User: How can a minibinder grip a site that mixes aromatic rings, acidic and basic side chains, and exposed loop backbone? The target is the [ribosomal protein bS18]-alanine N-acetyltransferase from Gammaproteobacteria.

Target: MPLIRSATPADIPAMLQIEQAANSHPWSEGTFSTCFGERYFNAVLMDDNDEVIGFYIGEKVAVEASLFNIGLLPEAQGKGYGQQLLQHFIAQAQDLGALDCWLEVRQSNANAIKLYEKCGFIQTGLRPGYYPTATGREDAILMALPLG

Starting binder: MRFRRVYSVGNGRELRVFYRVAVEEAEELLRALGLDPLEAEVDAVFENVEVDVERVEAVVEERGLYERLARRGIAIYVAEDEDRVYVEIDPIRR

Computed backbone of the complex, before any changes:
């Protein structure tokens, strides 16, 4: 039975492993370390063996919550866990008083876009060339979810 | 975060630079644009500067900042609206 709990800095090695497995330009350990503080709300997803198999990094500033990063180990994908993590992020953002949630996603990431739309996010804009790729740049889609 | 707030007072453009990571690269960019990062307090805001998105992108390209930052999982994003050029230096968001 998977469990979502608040992340601590002790979870950074597991988050880094997931980040490195899923991305061509992963965050560094140092970057993860900068994401712990009063404005952050971070979580990990634990499998039945108490291993970290997913995470998100959330930031709340004023009335806006941002999904900075969300990831799952490849073998944990396709099982509804992404939706569970995202729903947990939305609930925490609401509990913290956010009026909107925001995120960026690669234009080519159809699965993530479908997940975000299923959870009520709508496309609000585009950042041309935001993401590095192996051969160049790729656009980011900006998405938002009004709360309340 | 390390910024300076300066308000627009004329026909010049405003440059806003947001960085919470990669301070050395952010300061390298600012100095290459002829701006003094030492007076920044939070977000760097520079008014009445003759800087446009093409000039900023040229400096970013010349200094290899896209690739240098991307290798560390950091995005540098440059955009423009009517009166402002924005630079954001943050972890690549997913």
């Amino acid at each position: 039975m998977p469990l979502i709990r608040s992340a601590t800095p002790a979870d950074i090695p597991a988050m880094l492993q997931i980040e490195q497995a899923a991305n061509s330009h992963p965050w560094s350990e140092g970057t993860f370390s900068t994401c712990f503080g009063e404005r952050y709300f971070n979580a990990v997803l634990m499998d039945d063996n108490d291993e970290v198999i997913g995470f998100y990094i959330g930031e709340k500033v004023a009335v806006e919550a941002s999904l900075f990063n969300i990831g799952l180990l490849p073998e944990a994908q396709g099982k509804g866990y992404g939706q569970q993590l995202l729903q947990h992020f939305i609930a925490q953002a609401q509990d913290l008083g956010a009026l909107d949630c925001w995120l960026e996603v690669r234009q080519s990431n159809a699965n993530a876009i479908k997940l975000y739309e299923k959870c009520g996010f709508i496309q609000t804009g585009l950042r041309p060339g935001y993401y590095p790729t192996a051969t160049g740049r790729e656009d980011a889609i900006l998405m938002a979810l009004p709360l309340g | 975060m390390r910024f300076r707030r300066v308000y627009s007072v004329g026909n010049g453009r405003e440059l806003r630079v947001f960085y919470r990571v990669a301070v050395e690269e952010a300061e390298e960019l600012l100095r290459a644009l002829g701006l003094d990062p030492l007076e920044a307090e939070v977000d760097a805001v520079f008014e009445n500067v003759e800087v446009d998105v093409e000039r900023v992108e040229a400096v970013v390209e010349e200094r290899g900042l896209y690739e240098r930052l991307a290798r560390r999982g950091i995005a540098i994003y440059v955009a423009e609206d009517e009166d402002r050029v924005y630079v954001e230096i943050d972890p690549i968001r997913r």

Reply: It has to cover nonpolar surface while giving partners to the polar groups it buries. This 94-residue binder approaches with a helix, strands and its C-terminal tail. Every structure and outcome here is computed, and none is measured.

User: What does F46P do to the binder?

Reply: It ranks higher and becomes the best design so far. Neither residue keeps a steady contact with the target, so contacts don't explain the gain. Proline may stiffen this loop.

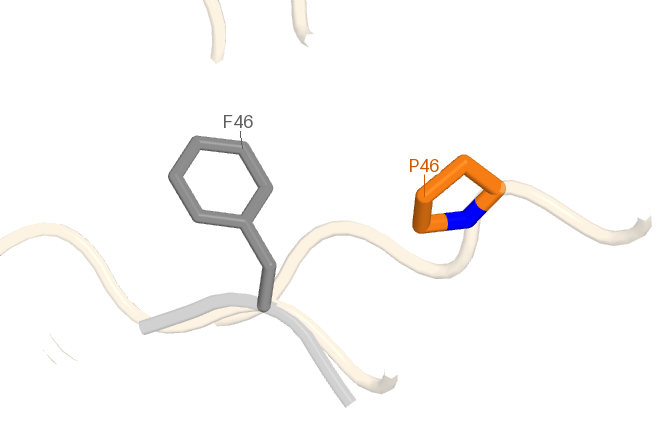
F46P, with the old binder laid onto the new pose, the old side chain gray and the new orange; target residues, otherwise blue, are too distant to draw. Throughout, dashed lines are the polar contacts of just the one model drawn; only those that persist from model to model count as bonds in the text.

User: With P46 kept, what about R71Y?

Reply: That variant ranks far lower. Arginine in helix 3 only grazes target H25, yet with tyrosine the binder cannot be placed reliably. The ring may fit poorly there.

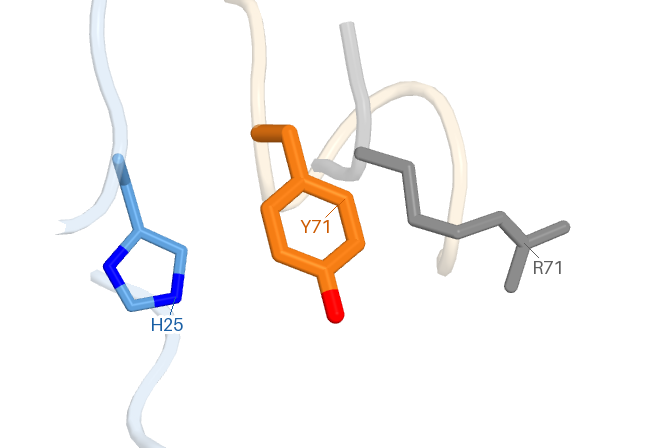
R71Y beside target H25.

User: And I92M+R93S, in the tail?

Reply: The pair is predicted to bind more weakly. Methionine keeps isoleucine's contacts. Serine trades the salt bridge to target E104 for a hydrogen bond and loses target F68 and Y130. Those losses may be responsible, but neither mutation is isolated.

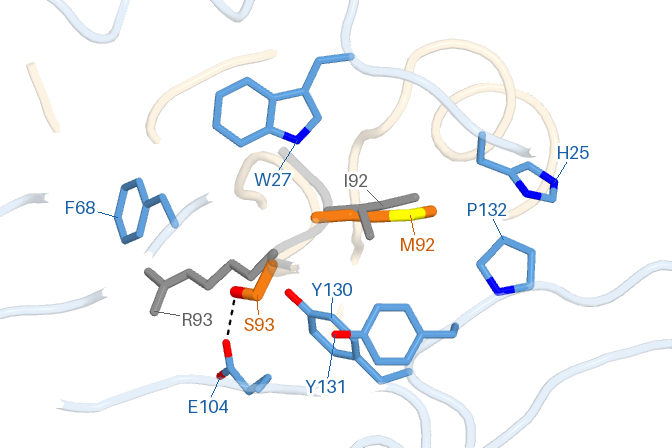
I92M+R93S among target W27, F68, E104, Y130, Y131 and P132.

User: How does G73Y fare?

Reply: It ranks much lower. This loop glycine brushes target H25, P26 and W27, and tyrosine leaves the binding mode uncertain. There may be no room for a ring, or the loop may need glycine's backbone freedom.

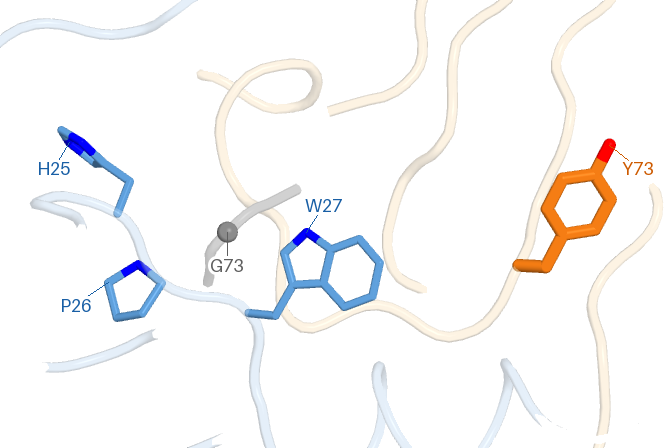
G73Y laid onto the earlier design's pose, near target H25, P26 and W27.

User: What about P91I, in strand 4?

Reply: Predicted binding is weaker. Both residues rest against target W27, T31 and F68, but binder R20 loses its hydrogen bond to target Y40, and binder R94 nears the like-charged target R106. Proline may help set the tail's path.

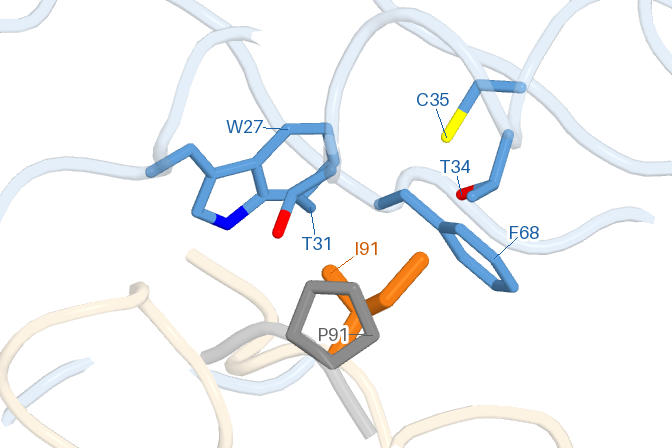
P91I with target W27, T31 and F68.

User: What happens with R93H+R94T?

Reply: The rank is about the same, so the pair is not kept. Histidine holds arginine's partners, with a hydrogen bond replacing the salt bridge to target E104. Threonine still bonds to target N23 and F68 but loses target E19, H25 and N69, while binder R2 gains contact with target R39. Opposing effects could be cancelling.

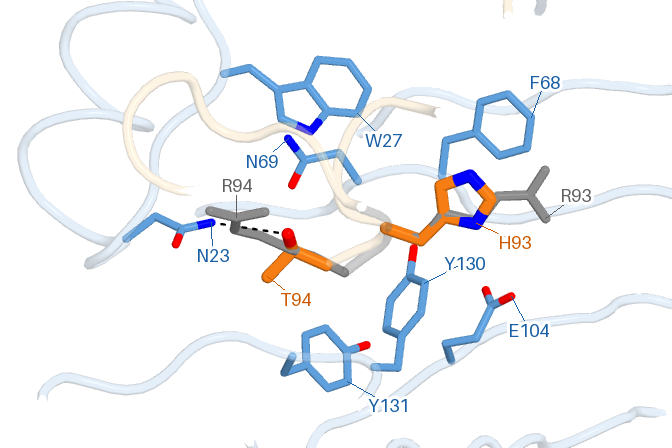
R93H+R94T amid target N23, F68, E104, Y130 and Y131.

User: And G73S+R93M?

Reply: This variant ranks far lower, with no dependable placement. It alters the glycine beside the target's H25 loop and removes the charge that pairs with target E104. Either could be to blame.

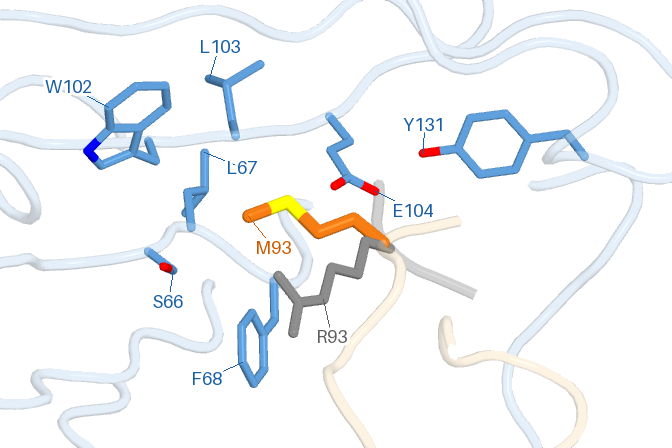
R93M with target F68, E104 and Y131.

User: Does Y19F change anything?

Reply: The ranking hardly moves, and tyrosine stays. This strand 2 position has no lasting target contact with or without its hydroxyl, although binder R93 gains packing against target Y130.

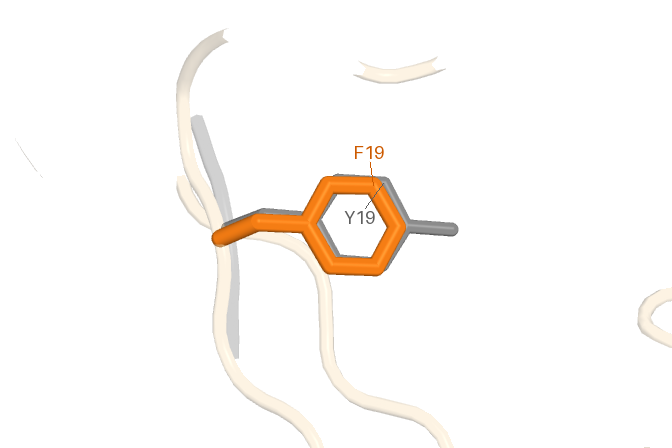
Y19F, with no target residue near enough to draw.

User: What comes of R71H+E88A?

Reply: It ranks much lower, and no trustworthy complex emerges. Alanine in strand 4 cannot make glutamate's salt bridge to target R127. Still, replacing R71 alone with tyrosine is also very costly, so the bridge may not be the cause.

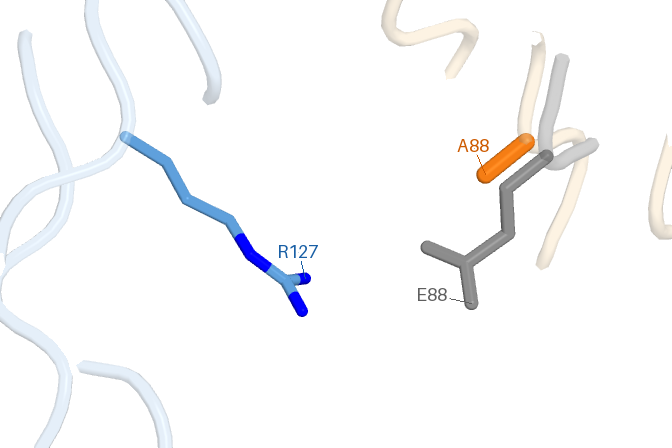
E88A beside target R127.

User: How about G73F+R94Q?

Reply: The variant ranks far lower, its position on the target unresolved. Glutamine gives up the charge that pairs with target E19, but G73Y suggests that a ring at 73 could suffice for the drop.

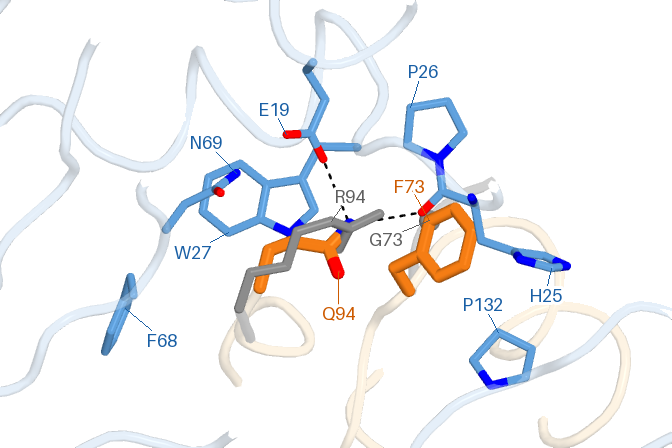
G73F+R94Q with target E19, H25, P26, W27 and N69.

User: And Y77F, in strand 3?

Reply: Predicted binding is essentially unchanged, so it is not adopted. Both rings lie against target R127 and Y130, and phenylalanine also meets target P128. The hydroxyl seems dispensable.

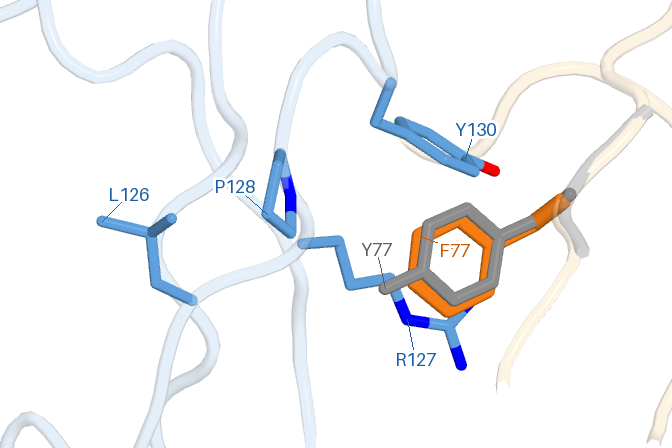
Y77F against target R127, P128 and Y130.

User: What does I92V do?

Reply: It is predicted to bind more weakly. Valine keeps the backbone hydrogen bond to target W27 and the contact with target Y131, but misses target P132. Isoleucine's extra carbon probably supplies useful reach.

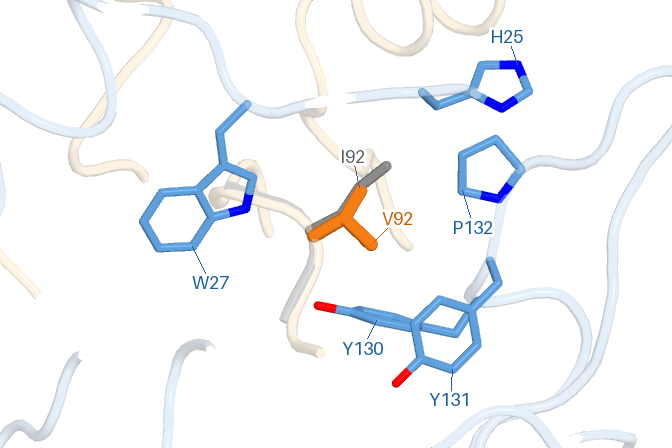
I92V near target W27, Y131 and P132.

User: What about Y66F, in helix 3?

Reply: This variant is predicted to bind more tightly, and F66 joins P46 in the best design so far. The ring still covers target P132 and R137, while the hydrogen bond to the backbone of target Y131 disappears. Perhaps that bond does not repay the cost of stripping water from the hydroxyl.

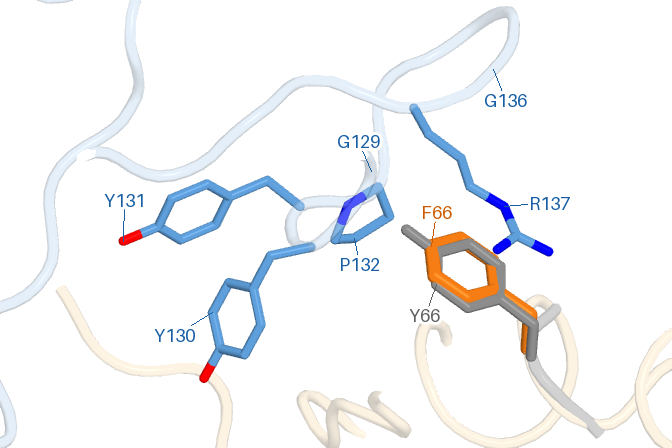
Y66F beside target Y131, P132 and R137.

User: And R93T on that design?

Reply: It ranks lower. Threonine retains the backbone bonds to target Y130 and Y131 and touches target F68. It hydrogen bonds to target E104 but loses the salt bridge and the packing on target E104 and Y130. Since histidine is tolerated in R93H+R94T, reach may matter as well as charge.

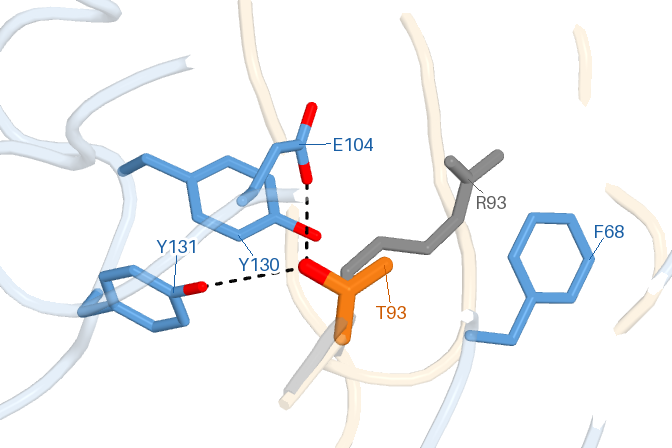
R93T among target F68, E104, Y130 and Y131.

User: How does Y77F+R94Q fare?

Reply: It ranks higher, and both mutations carry forward. F77 keeps tyrosine's contacts. Glutamine swaps the salt bridge to target E19 for a hydrogen bond, adds packing on target E19 and W27, and gains a backbone bond to target I70. It also removes a positive charge near target R106. As Y77F alone is neutral on the earlier design, R94Q is the likelier contributor.

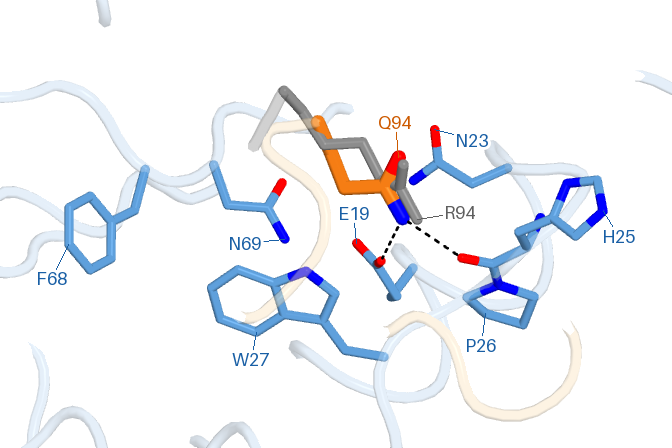
R94Q amid target E19, N23, H25, W27 and N69.

User: What happens with A70V+Q94L?

Reply: The pair ranks far lower and yields no reliable binding mode. Valine may crowd the spot where helix 3 meets target P132, and leucine cannot make glutamine's side-chain hydrogen bonds to target E19 and H25. Their effects cannot be separated.

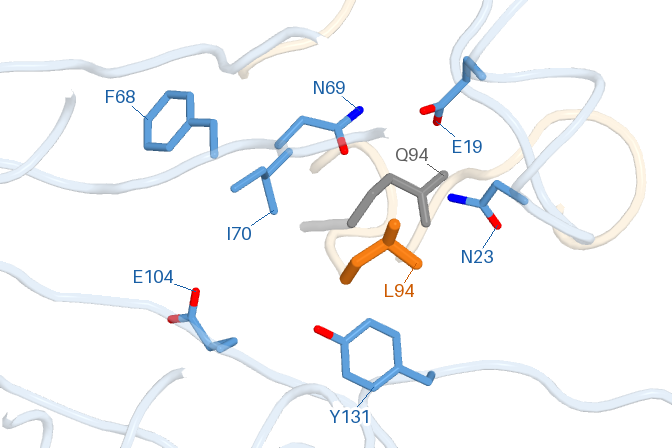
Q94L with target E19, N23, F68, N69 and I70.

User: And F66M?

Reply: Weaker binding is predicted. Methionine still touches target P132 and R137, and binder A70 and G73 even gain contacts with target H25 and P26, respectively. Contacts don't explain the drop, though a rigid ring may suit this surface better than a flexible chain.

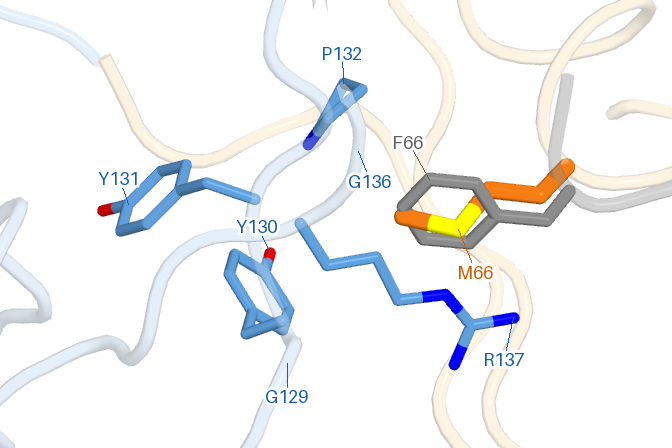
F66M beside target P132 and R137.

User: What about F77D+R93M?

Reply: It ranks lower. Aspartate gains a salt bridge to target R127 but loses target P128. Methionine keeps the backbone bonds and adds packing on target Y130, but has no charge to pair with target E104. The new bridge apparently fails to offset the combined losses.

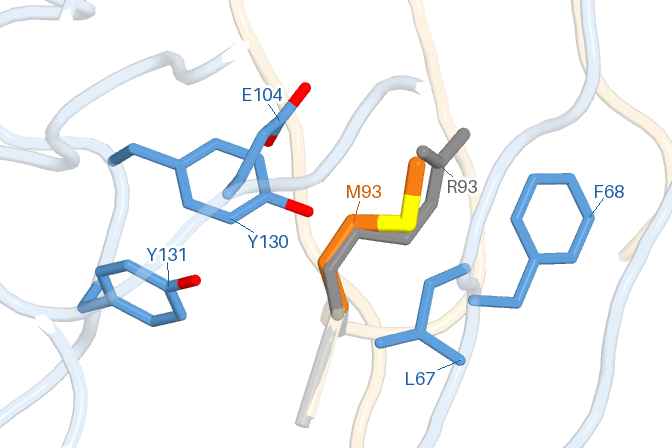
R93M among target F68, E104, Y130 and Y131.

User: Which design is best overall?

Reply: The one carrying F46P+Y66F+Y77F+R94Q, which ranks far higher than the start and has a confidently predicted interface.

Final binder: MRFRRVYSVGNGRELRVFYRVAVEEAEELLRALGLDPLEAEVDAVPENVEVDVERVEAVVEERGLFERLARRGIAIFVAEDEDRVYVEIDPIRQ

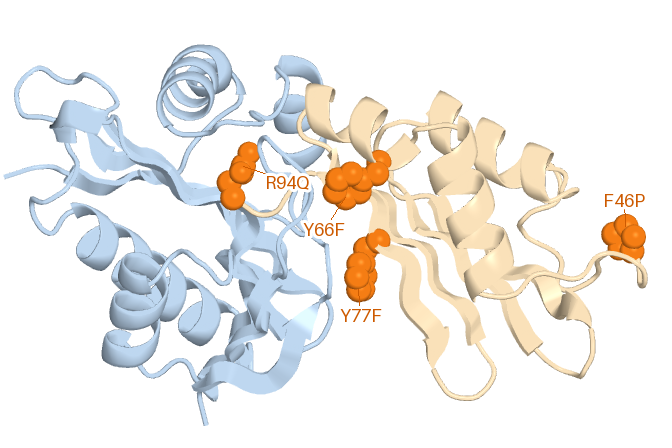
The final complex, with the target pale blue, the binder pale orange and the mutated side chains as orange spheres.

User: So what does this target want from a binder?

Reply: The predictions favor a tail held by backbone hydrogen bonds and well-matched side chains. Binder P91 lies on target W27 and T31, and binder I92 spans target Y131 and P132. The long, basic binder R93 meets target E104, while the neutral, polar binder Q94 bonds to target E19 and H25.

Beside the tail, they favor phenylalanine at binder 66 against target P132 and R137, and either phenylalanine or tyrosine at binder 77 over target R127, P128 and Y130. The small binder residues A70 and A75 touch this same stretch. Salt bridges join binder R20 to target E59 and binder E88 to target R127, though no variant isolates them. Away from the interface, proline is preferred at binder 46.

The predictions argue against rings at binder 73, tyrosine at 71, isoleucine at 91, methionine at 66, and short side chains at 92 or 93. Even binder positions that hardly meet the target, such as R71 and G73, can be costly to change.